Interviewer: The target is an immunity protein from Gammaproteobacteria: MIDFQTMFEKESVSDIVSFFAGSAKGIGYPQLDNFFVRYRFDVIGDGELLEVFDDLLKSGVVEWGEKMLVKKGPNWKEPQFVIEKKYGS

The starting binder is a nanobody: QVQLVESGGGVVQPGRSLRLSCAASGSFFIIFFSGWYRQAPGKQRELVASIYSDGSYTNYADSVKGRFTISRDNSKNTMYLQMNSLKPEDTAVYYCYAFIAYLDSSSPSGGSLYWGQGTQVTVSS

Modelled complex:
């Protein structure tokens, strides 16, 4: 089980979004939003998630799939904390 | 090119209501999700309310729950914020935003974040 509490507390919004986009099927934006509401509401409240996500789209790190699915973009790279296995395997 | 235009702001007495509108102009797009943020002088921008394109999920700041209602009219690409029982602490510039996706391949990004220009709401006797 991944320690989401610590991951959301310690890692950048950009890296967390990239982590979820990199899952086998990606993540629906409403589900991504709910994770931030639960674990790190401050970035929802001040609008940071919106602006970081827009930047990730524009830089090609993530892209839209069907409907509101967020998936790997052409410039996606595995976040450093995943490479280091910081929060599990 | 999408543009968001807010309207409905103004000066009202405490306890009164206002309805803000945010109209999205342009062609060949859909709005994935949208909402309102507000910013009072000297304070950080804060979420007021948000809504997804299918209306399945809405989120409200605790300070406005039960008083404000977000809604949208997809046929008009317009989002509304009904603000009831207004208080002096609701005084702020209200900004709508929308995350959109373009329906044609001429779009460079497949979707983008847009903000309105802001509309002033002042609650004062």
């Amino acid at each position: 089980m991944i320690d989401f509490q610590t991951m959301f507390e310690k890692e950048s919004v950009s890296d967390i979004v990239s982590f979820f986009a990199g899952s086998a099927k990606g993540i629906g934006y409403p589900q991504l939003d709910n994770f931030f509401v639960r674990y790190r509401f401050d970035v929802i409240g001040d609008g940071e998630l919106l602006e970081v996500f827009d930047d990730l789209l524009k830089s090609g790190v993530v892209e839209w799939g069907e409907k509101m699915l967020v998936k790997k973009g052409p410039n996606w790279k595995e976040p450093q904390f995943v490479i280091e296995k910081k929060y599990g395997s | 090119q999408v543009q968001l235009v807010e309207s409905g702001g103004g000066v009202v007495q405490p306890g009164r209501s206002l309805r803000l509108s945010c109209a999205a102009s342009g062609s060949f797009f859909i709005i994935f999700f949208s909402g309102w943020y507000r910013q009072a002088p000297g304070k950080q921008r804060e979420l007021v309310a948000s809504i997804y394109s299918d209306g399945s999920y809405t989120n409200y700041a605790d300070s406005v729950k039960g008083r404000f209602t977000i809604s949208r009219d997809n046929s008009k690409n317009t989002m509304y914020l009904q603000m009831n029982s207004l208080k002096p602490e609701d005084t702020a510039v209200y900004y709508c935003y929308a995350f959109i996706a373009y329906l044609d391949s001429s779009s460079p990004s497949g979707g983008s974040l847009y903000w309105g220009q802001g509309t002033q709401v002042t609650v004062s006797s």

Where do they meet?

Designer: Around the target's Leu50 and Trp64, hydrophobic residues with acidic neighbours such as Glu51 and Asp54. The nanobody uses all three CDR loops and part of its framework. Numbering runs sequentially along each chain, not by an antibody scheme. All structures and binding outcomes here are computed predictions, not measurements.

Interviewer: The first candidate is Phe32Met in CDR1, where the phenylalanine rests against the target's Trp64, Lys67 and Met68. What happens?

Designer: It is expected to enhance affinity and becomes the baseline. Methionine keeps the Trp64 and Met68 contacts and gives up Lys67. A flexible chain may fit there more comfortably than a rigid ring.

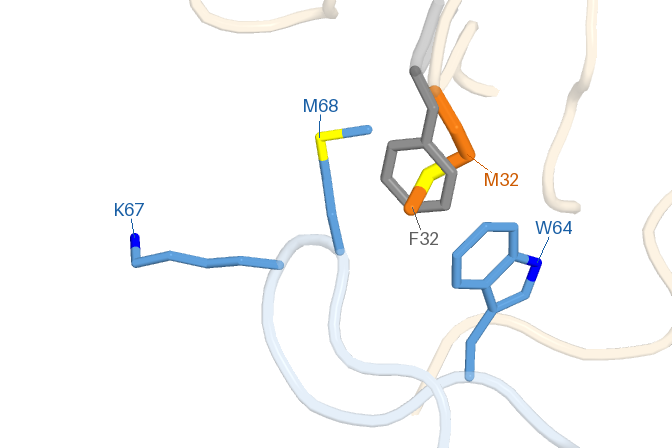
Phe32Met, with the old side chain gray, the new one orange, and target Trp64, Lys67 and Met68 blue. Throughout, dashed lines are the polar contacts of just the one model drawn; the description keeps to bonds found in a majority of the models.

Interviewer: Tyr52 in CDR2 lies against target Tyr29, Pro30 and Met68 and hydrogen-bonds to Asp33. What about Tyr52Arg?

Designer: That is predicted to impair binding severely, and no reliable bound arrangement emerges. Arginine could in principle pair with Asp33, but it probably cannot replace the ring's packing.

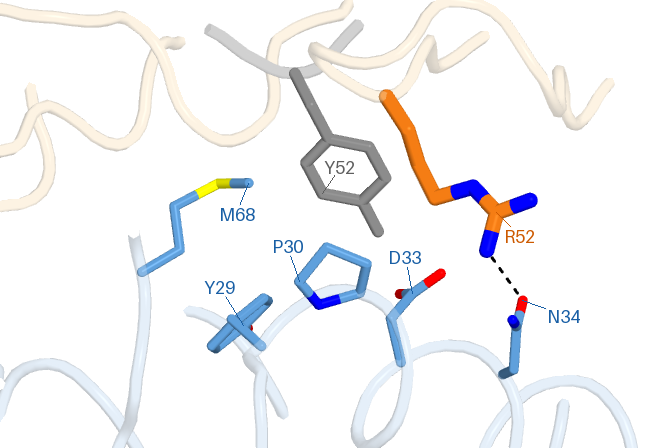
Tyr52Arg beside target Tyr29, Pro30, Asp33, Asn34 and Met68.

Interviewer: And Tyr97Pro, at the base of CDR3, where the tyrosine leans on target Leu50?

Designer: It is expected to hurt badly, again leaving no trustworthy model of the complex. Proline removes both the ring and a backbone hydrogen-bond donor, so it may distort the strand supporting the loop.

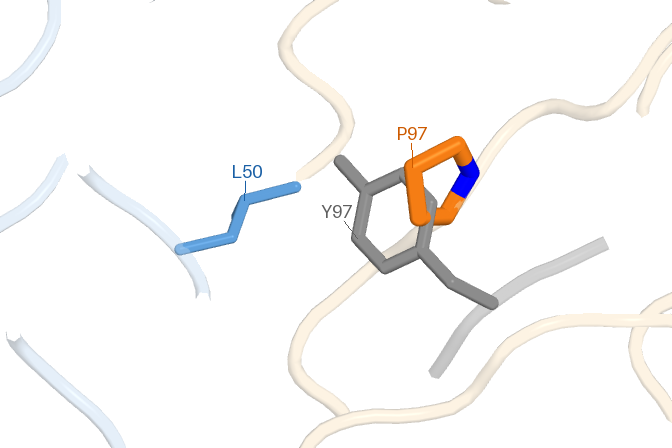
Tyr97Pro beside target Leu50.

Interviewer: Ala101 in CDR3 only grazes target Trp64. How does Ala101Arg fare?

Designer: It is predicted to improve binding and is carried forward. Arginine lies against Trp64 and hydrogen-bonds to the target's Gly65 backbone. The binder's Ser109 also gains contact with target Glu63, and its Ser112 bonds to target Lys58. The long chain and polar tip likely anchor the loop.

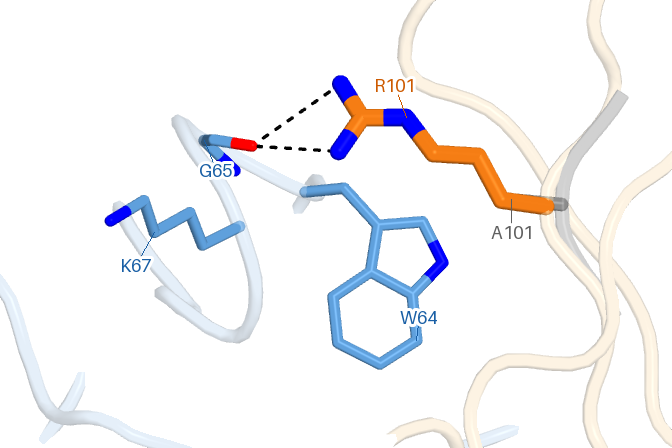
Ala101Arg with target Trp64, Gly65 and Lys67.

Interviewer: What does Phe33Leu do? That CDR1 ring touches target Tyr29, Leu50, Trp64 and Met68.

Designer: Predicted affinity is about unchanged, so the baseline stands. Leucine reaches only Tyr29, while the binder's Tyr52 loses that same partner and its Tyr57 loses a bond to target Asn34. The contacts don't explain why this costs so little.

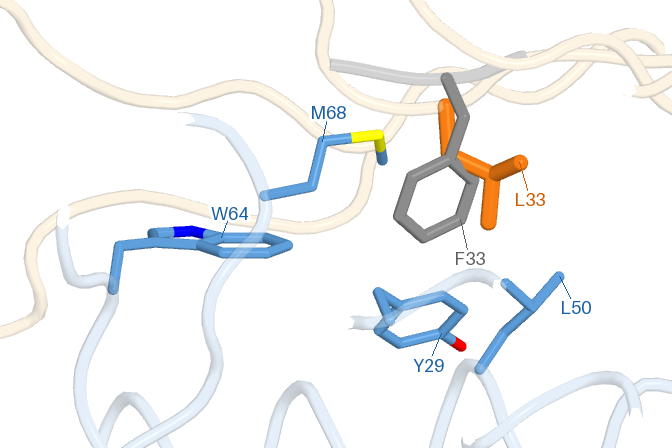
Phe33Leu among target Tyr29, Leu50, Trp64 and Met68.

Interviewer: Then Tyr57Glu, replacing the CDR2 tyrosine that hydrogen-bonds to target Asn34?

Designer: It is expected to make little difference and is not kept. Glutamate just brushes target Pro30 and Asn34, and the binder's Asn59 gains a hydrogen bond to target Asp33. One bond may offset the other.

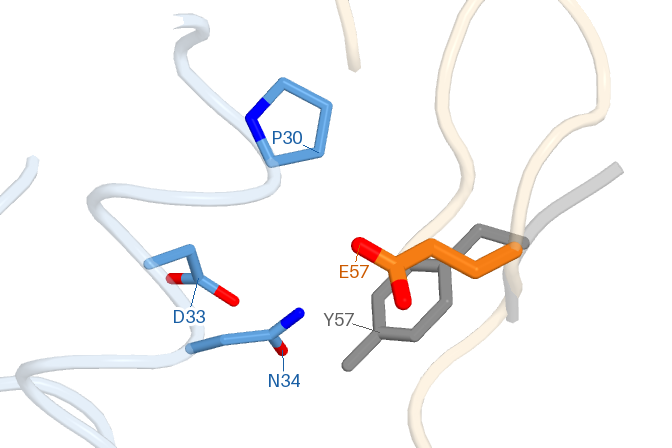
Tyr57Glu near target Pro30, Asp33 and Asn34.

Interviewer: Ile100 in CDR3 has only marginal contact with target Trp64. What comes of Ile100Tyr?

Designer: This mutation is expected to reduce affinity. Tyrosine finds no stable partner, and the binder's Ser112 loses its bond to target Lys58. The larger ring may shift the loop.

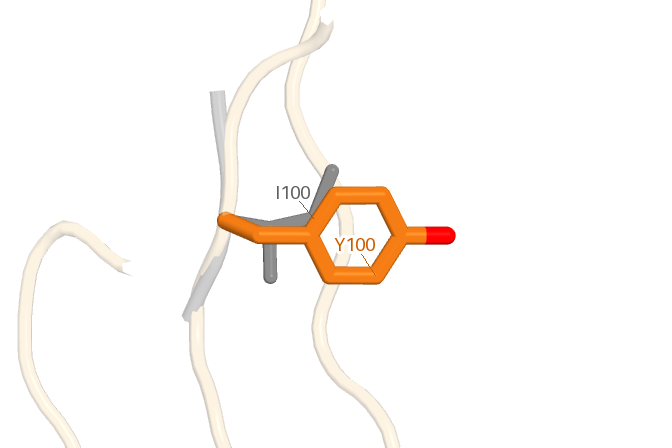
Ile100Tyr, with no target residue close enough to draw.

Interviewer: Arg101 meets target Trp64 and the Gly65 backbone. What about Arg101Val?

Designer: A large reduction in affinity is expected. Valine still touches Trp64, but the Gly65 bond goes, as does the contact between binder Ser109 and target Glu63. Hydrophobic contact alone seems insufficient here.

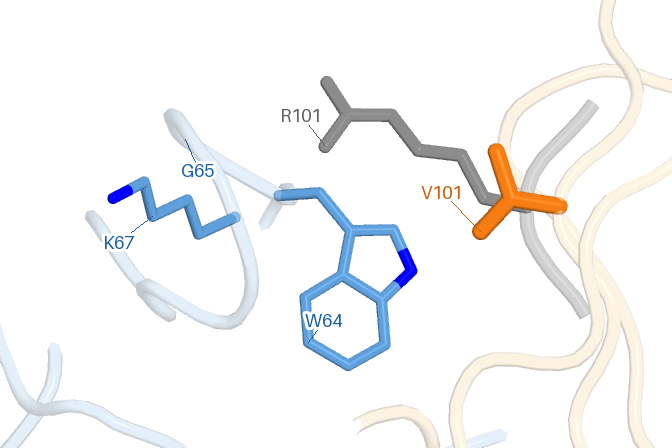
Arg101Val with target Trp64, Gly65 and Lys67.

Interviewer: And Tyr97Asp, changing the ring that sits on target Leu50?

Designer: It is predicted to impair binding greatly. Aspartate scarcely reaches Leu50 and puts a charge beside a hydrophobic side chain. Taken with the proline result, this suggests the ring's packing matters.

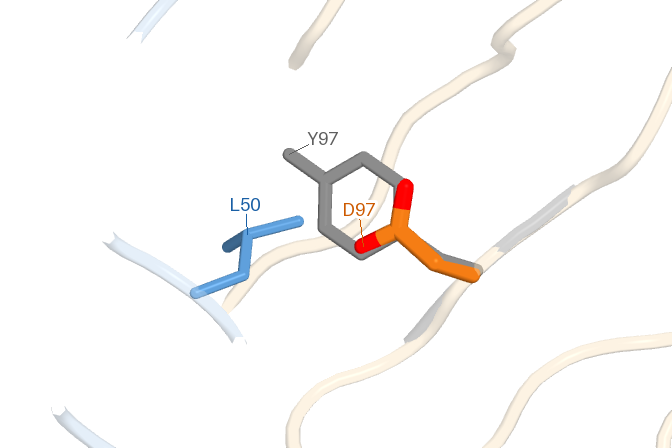
Tyr97Asp beside target Leu50.

Interviewer: Ser109 in CDR3 touches target Glu63, and its backbone hydrogen-bonds to that of target Trp64. How does Ser109Gly do?

Designer: It is expected to help, and it joins the baseline. The backbone bond survives while the Glu63 contact disappears. Glycine allows backbone angles that other residues resist, so it may make that bond with less strain.

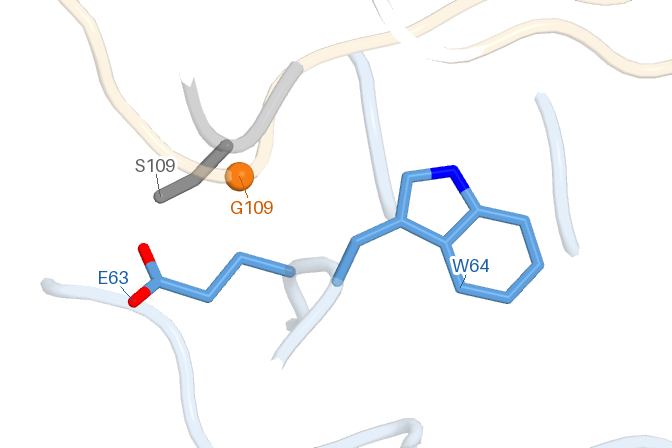
Ser109Gly with target Glu63 and Trp64.

Interviewer: Next is Tyr52Met + Phe99Ile + Gly109Val. On the target, Tyr52 touches Tyr29, Pro30 and Met68; CDR3's Phe99 covers Leu50, Phe53, Asp54 and Leu57; and Gly109 bonds to Trp64. What is predicted?

Designer: Together they are expected to hurt. Met52 keeps its partners, Ile99 retains only Leu50 and Phe53, and Val109 loses the backbone bond, merely skimming target Leu57 and Lys58. Binder Tyr57 gains a bond to target Asp33, but binder Phe33 and Ser112 lose target Trp64 and Lys58, respectively. A displaced CDR3 is plausible, though no single mutation can be blamed.

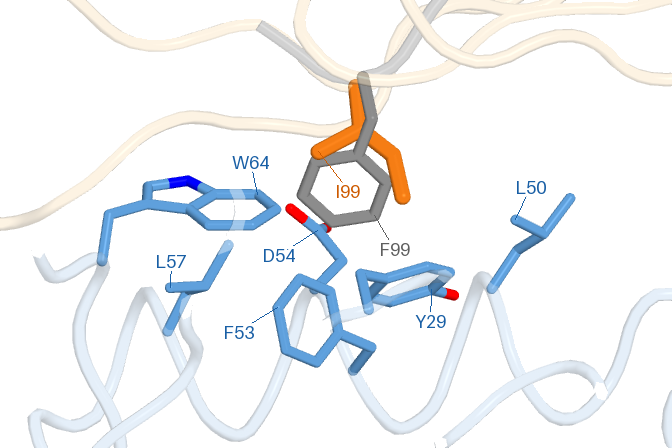
Phe99Ile among target Tyr29, Leu50, Phe53, Asp54, Leu57 and Trp64.

Interviewer: Leu113 in CDR3 nestles against target Leu50, Glu51 and Asp54, its backbone bonding to Asp54. What about Leu113Met?

Designer: The swap is predicted to impair binding. All those contacts remain, though the binder's framework Tyr37 loses touch with target Asp46. That explains little, but leucine's branched shape may fit better.

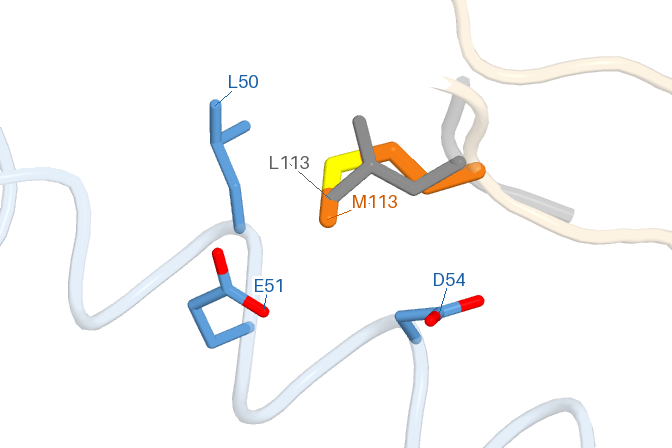
Leu113Met against target Leu50, Glu51 and Asp54.

Interviewer: Arg101Phe puts a ring where arginine meets target Trp64 and Gly65. What follows?

Designer: It is expected to reduce affinity sharply. Phenylalanine contacts Trp64, and binder Pro108 picks up target Lys58, but the Gly65 bond is absent. As with valine, the missing polar tip is the likely cause.

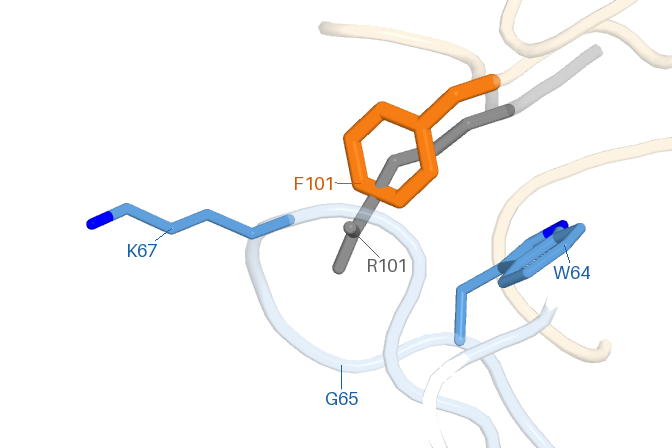
Arg101Phe with target Trp64, Gly65 and Lys67.

Interviewer: Consider Met32Phe + Tyr52Leu + Asn59Leu. Met32 touches target Trp64 and Met68, Tyr52 meets target Tyr29, Pro30 and Met68, and CDR2's Asn59 grazes target Asp33 and Val37.

Designer: This candidate is expected to hurt a great deal. Phe32 keeps both partners, Leu52 loses Tyr29, and Leu59 settles on Val37. Binder Tyr57 gains a bond to Asp33, while Arg101 comes off target Trp64 and Ser112 off target Lys58. Undoing the earlier change at 32 and removing the ring at 52 may both contribute, but their effects cannot be separated.

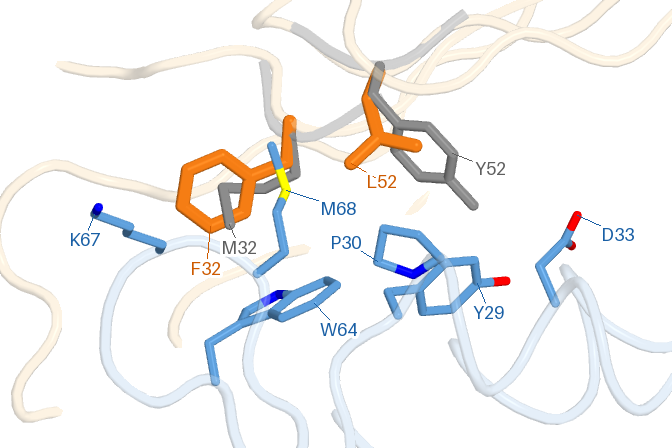
Tyr52Leu and Met32Phe with target Tyr29, Pro30, Asp33, Trp64, Lys67 and Met68.

Interviewer: What about Phe33Leu on the present baseline, where the ring touches target Tyr29, Leu50 and Trp64?

Designer: Predicted binding again stays about level, and phenylalanine remains. Leucine contacts only Tyr29, which suggests the ring's other contacts add little.

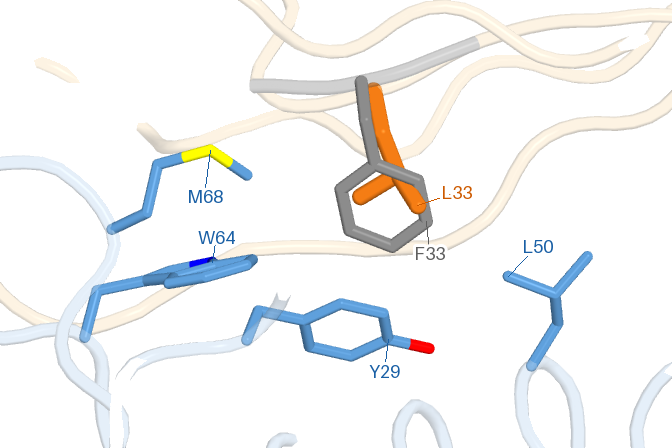
Phe33Leu with target Tyr29, Leu50, Trp64 and Met68.

Interviewer: Now Asn59Gln + Phe99Met + Gly110Ser. Asn59 brushes target Asp33 and Val37, Phe99 covers target Leu50, Phe53, Asp54 and Leu57, and CDR3's Gly110 grazes target Trp64. How do they fare?

Designer: The combination is expected to enhance affinity and becomes the baseline. Met99 keeps Leu50 and Phe53 and trades Asp54 and Leu57 for Trp64. Gln59 and Ser110 remain marginal, with Gln59 also brushing target Ile44. Methionine may usefully bridge the hydrophobic residues, but the credit belongs to the set.

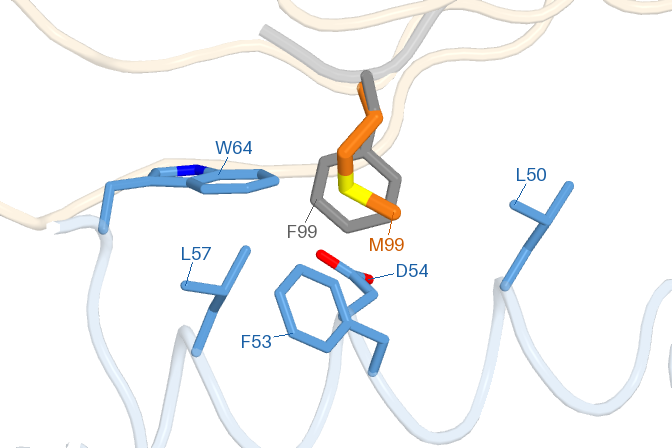
Phe99Met among target Leu50, Phe53, Asp54, Leu57 and Trp64.

Interviewer: And Met32Leu, where methionine sits against target Trp64 and Met68?

Designer: No real change in affinity is expected, so methionine stays. Leucine holds both contacts. Binder Gln44 gains target Asp46, while binder Met99 loses target Leu50. Either aliphatic side chain seems to suit position 32.

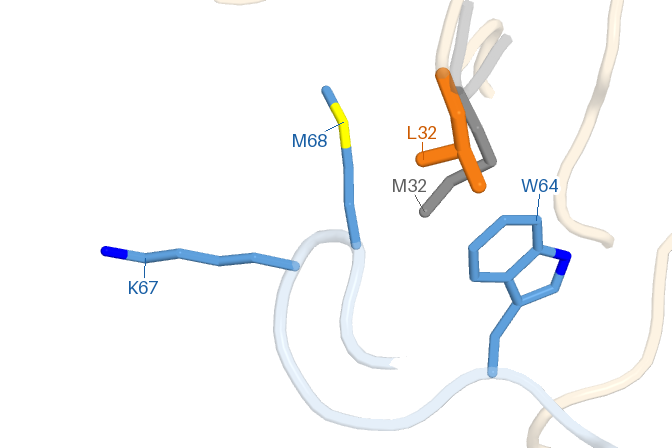
Met32Leu beside target Trp64, Lys67 and Met68.

Interviewer: What about Tyr52Met + Gly109Ile + Leu113Arg? Tyr52 meets target Tyr29, Pro30 and Met68 and bonds to Asp33, Gly109 bonds to target Trp64, and Leu113 lies on target Leu50, Glu51 and Asp54.

Designer: They are predicted to impair binding severely, and the nanobody docks differently. Met52 keeps only Met68, Ile109 lands on target Tyr29, Leu50, Trp64 and Met68, and Arg113 moves to target Ile44 and Asp33, forming a salt bridge with the latter. These new contacts probably reflect the loss of the original fit, with no one mutation singled out.

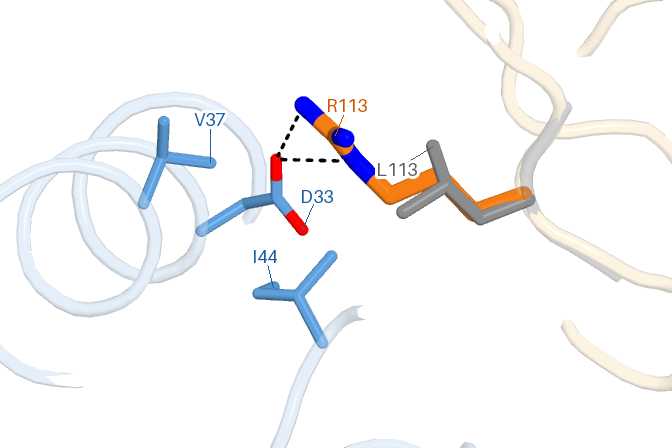
Leu113Arg near target Asp33, Val37 and Ile44, with the old binder laid onto the new pose.

Interviewer: Tyr52Phe removes the hydroxyl from the residue that bonds to target Asp33 and touches Tyr29, Pro30 and Met68. What is the effect?

Designer: It is predicted to be roughly neutral and is not adopted. Phenylalanine touches all four residues, and binder Gln59 now bonds to Asp33. The ring seems to matter more than the hydroxyl, at least with glutamine nearby.

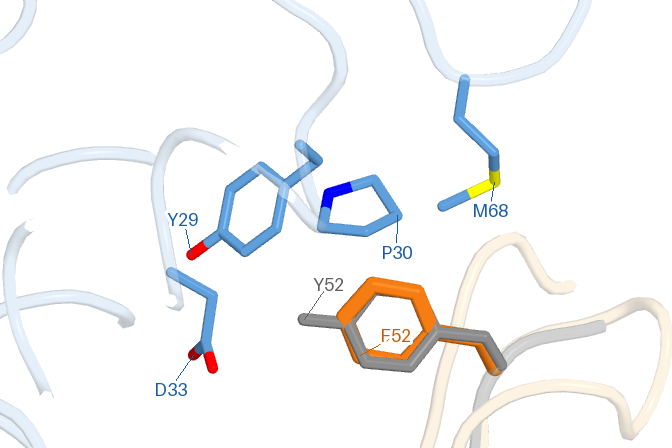
Tyr52Phe with target Tyr29, Pro30, Asp33 and Met68.

Interviewer: Which design comes out best overall?

Designer: The one carrying Phe32Met + Asn59Gln + Phe99Met + Ala101Arg + Ser109Gly + Gly110Ser. These are predicted to improve binding greatly over the start, and the interface is modelled with confidence. Its sequence is: QVQLVESGGGVVQPGRSLRLSCAASGSFFIIMFSGWYRQAPGKQRELVASIYSDGSYTQYADSVKGRFTISRDNSKNTMYLQMNSLKPEDTAVYYCYAMIRYLDSSSPGSGSLYWGQGTQVTVSS

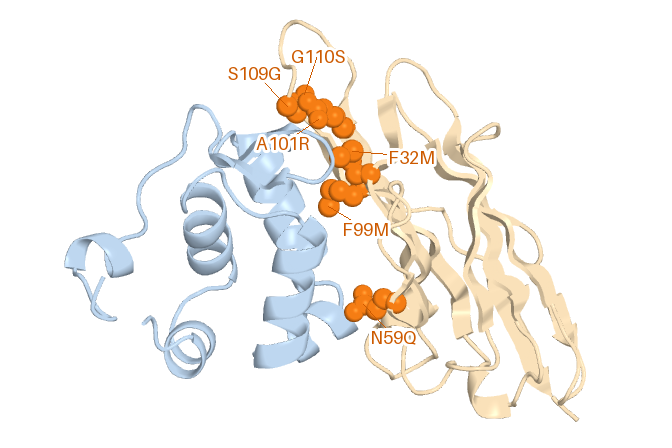
The final complex, with the target pale blue, the binder pale orange, and side chains that differ from the start as orange spheres.

Interviewer: So what does this target want from a binder?

Designer: The predictions favor hydrophobic cover for its Leu50, supplied by the binder's Tyr97, Met99 and Leu113 and framework Tyr37 and Trp115. Binder Tyr37, Arg45 and Leu47 also bond to the target's backbone, and Arg45 pairs with target Glu51, though no candidate tests the framework.

Around target Trp64, they favor methionine or leucine at binder position 32, arginine at 101 to reach the target's Gly65 backbone, and glycine at 109 for backbone pairing. Position 52 does best with an aromatic ring against target Tyr29, Pro30 and Met68. Binder positions 33 and 57 appear more tolerant.

They disfavor proline or aspartate at 97, arginine at 52, valine or phenylalanine at 101, tyrosine at 100 and methionine at 113. Both combinations that put a branched side chain at 109 are also expected to hurt.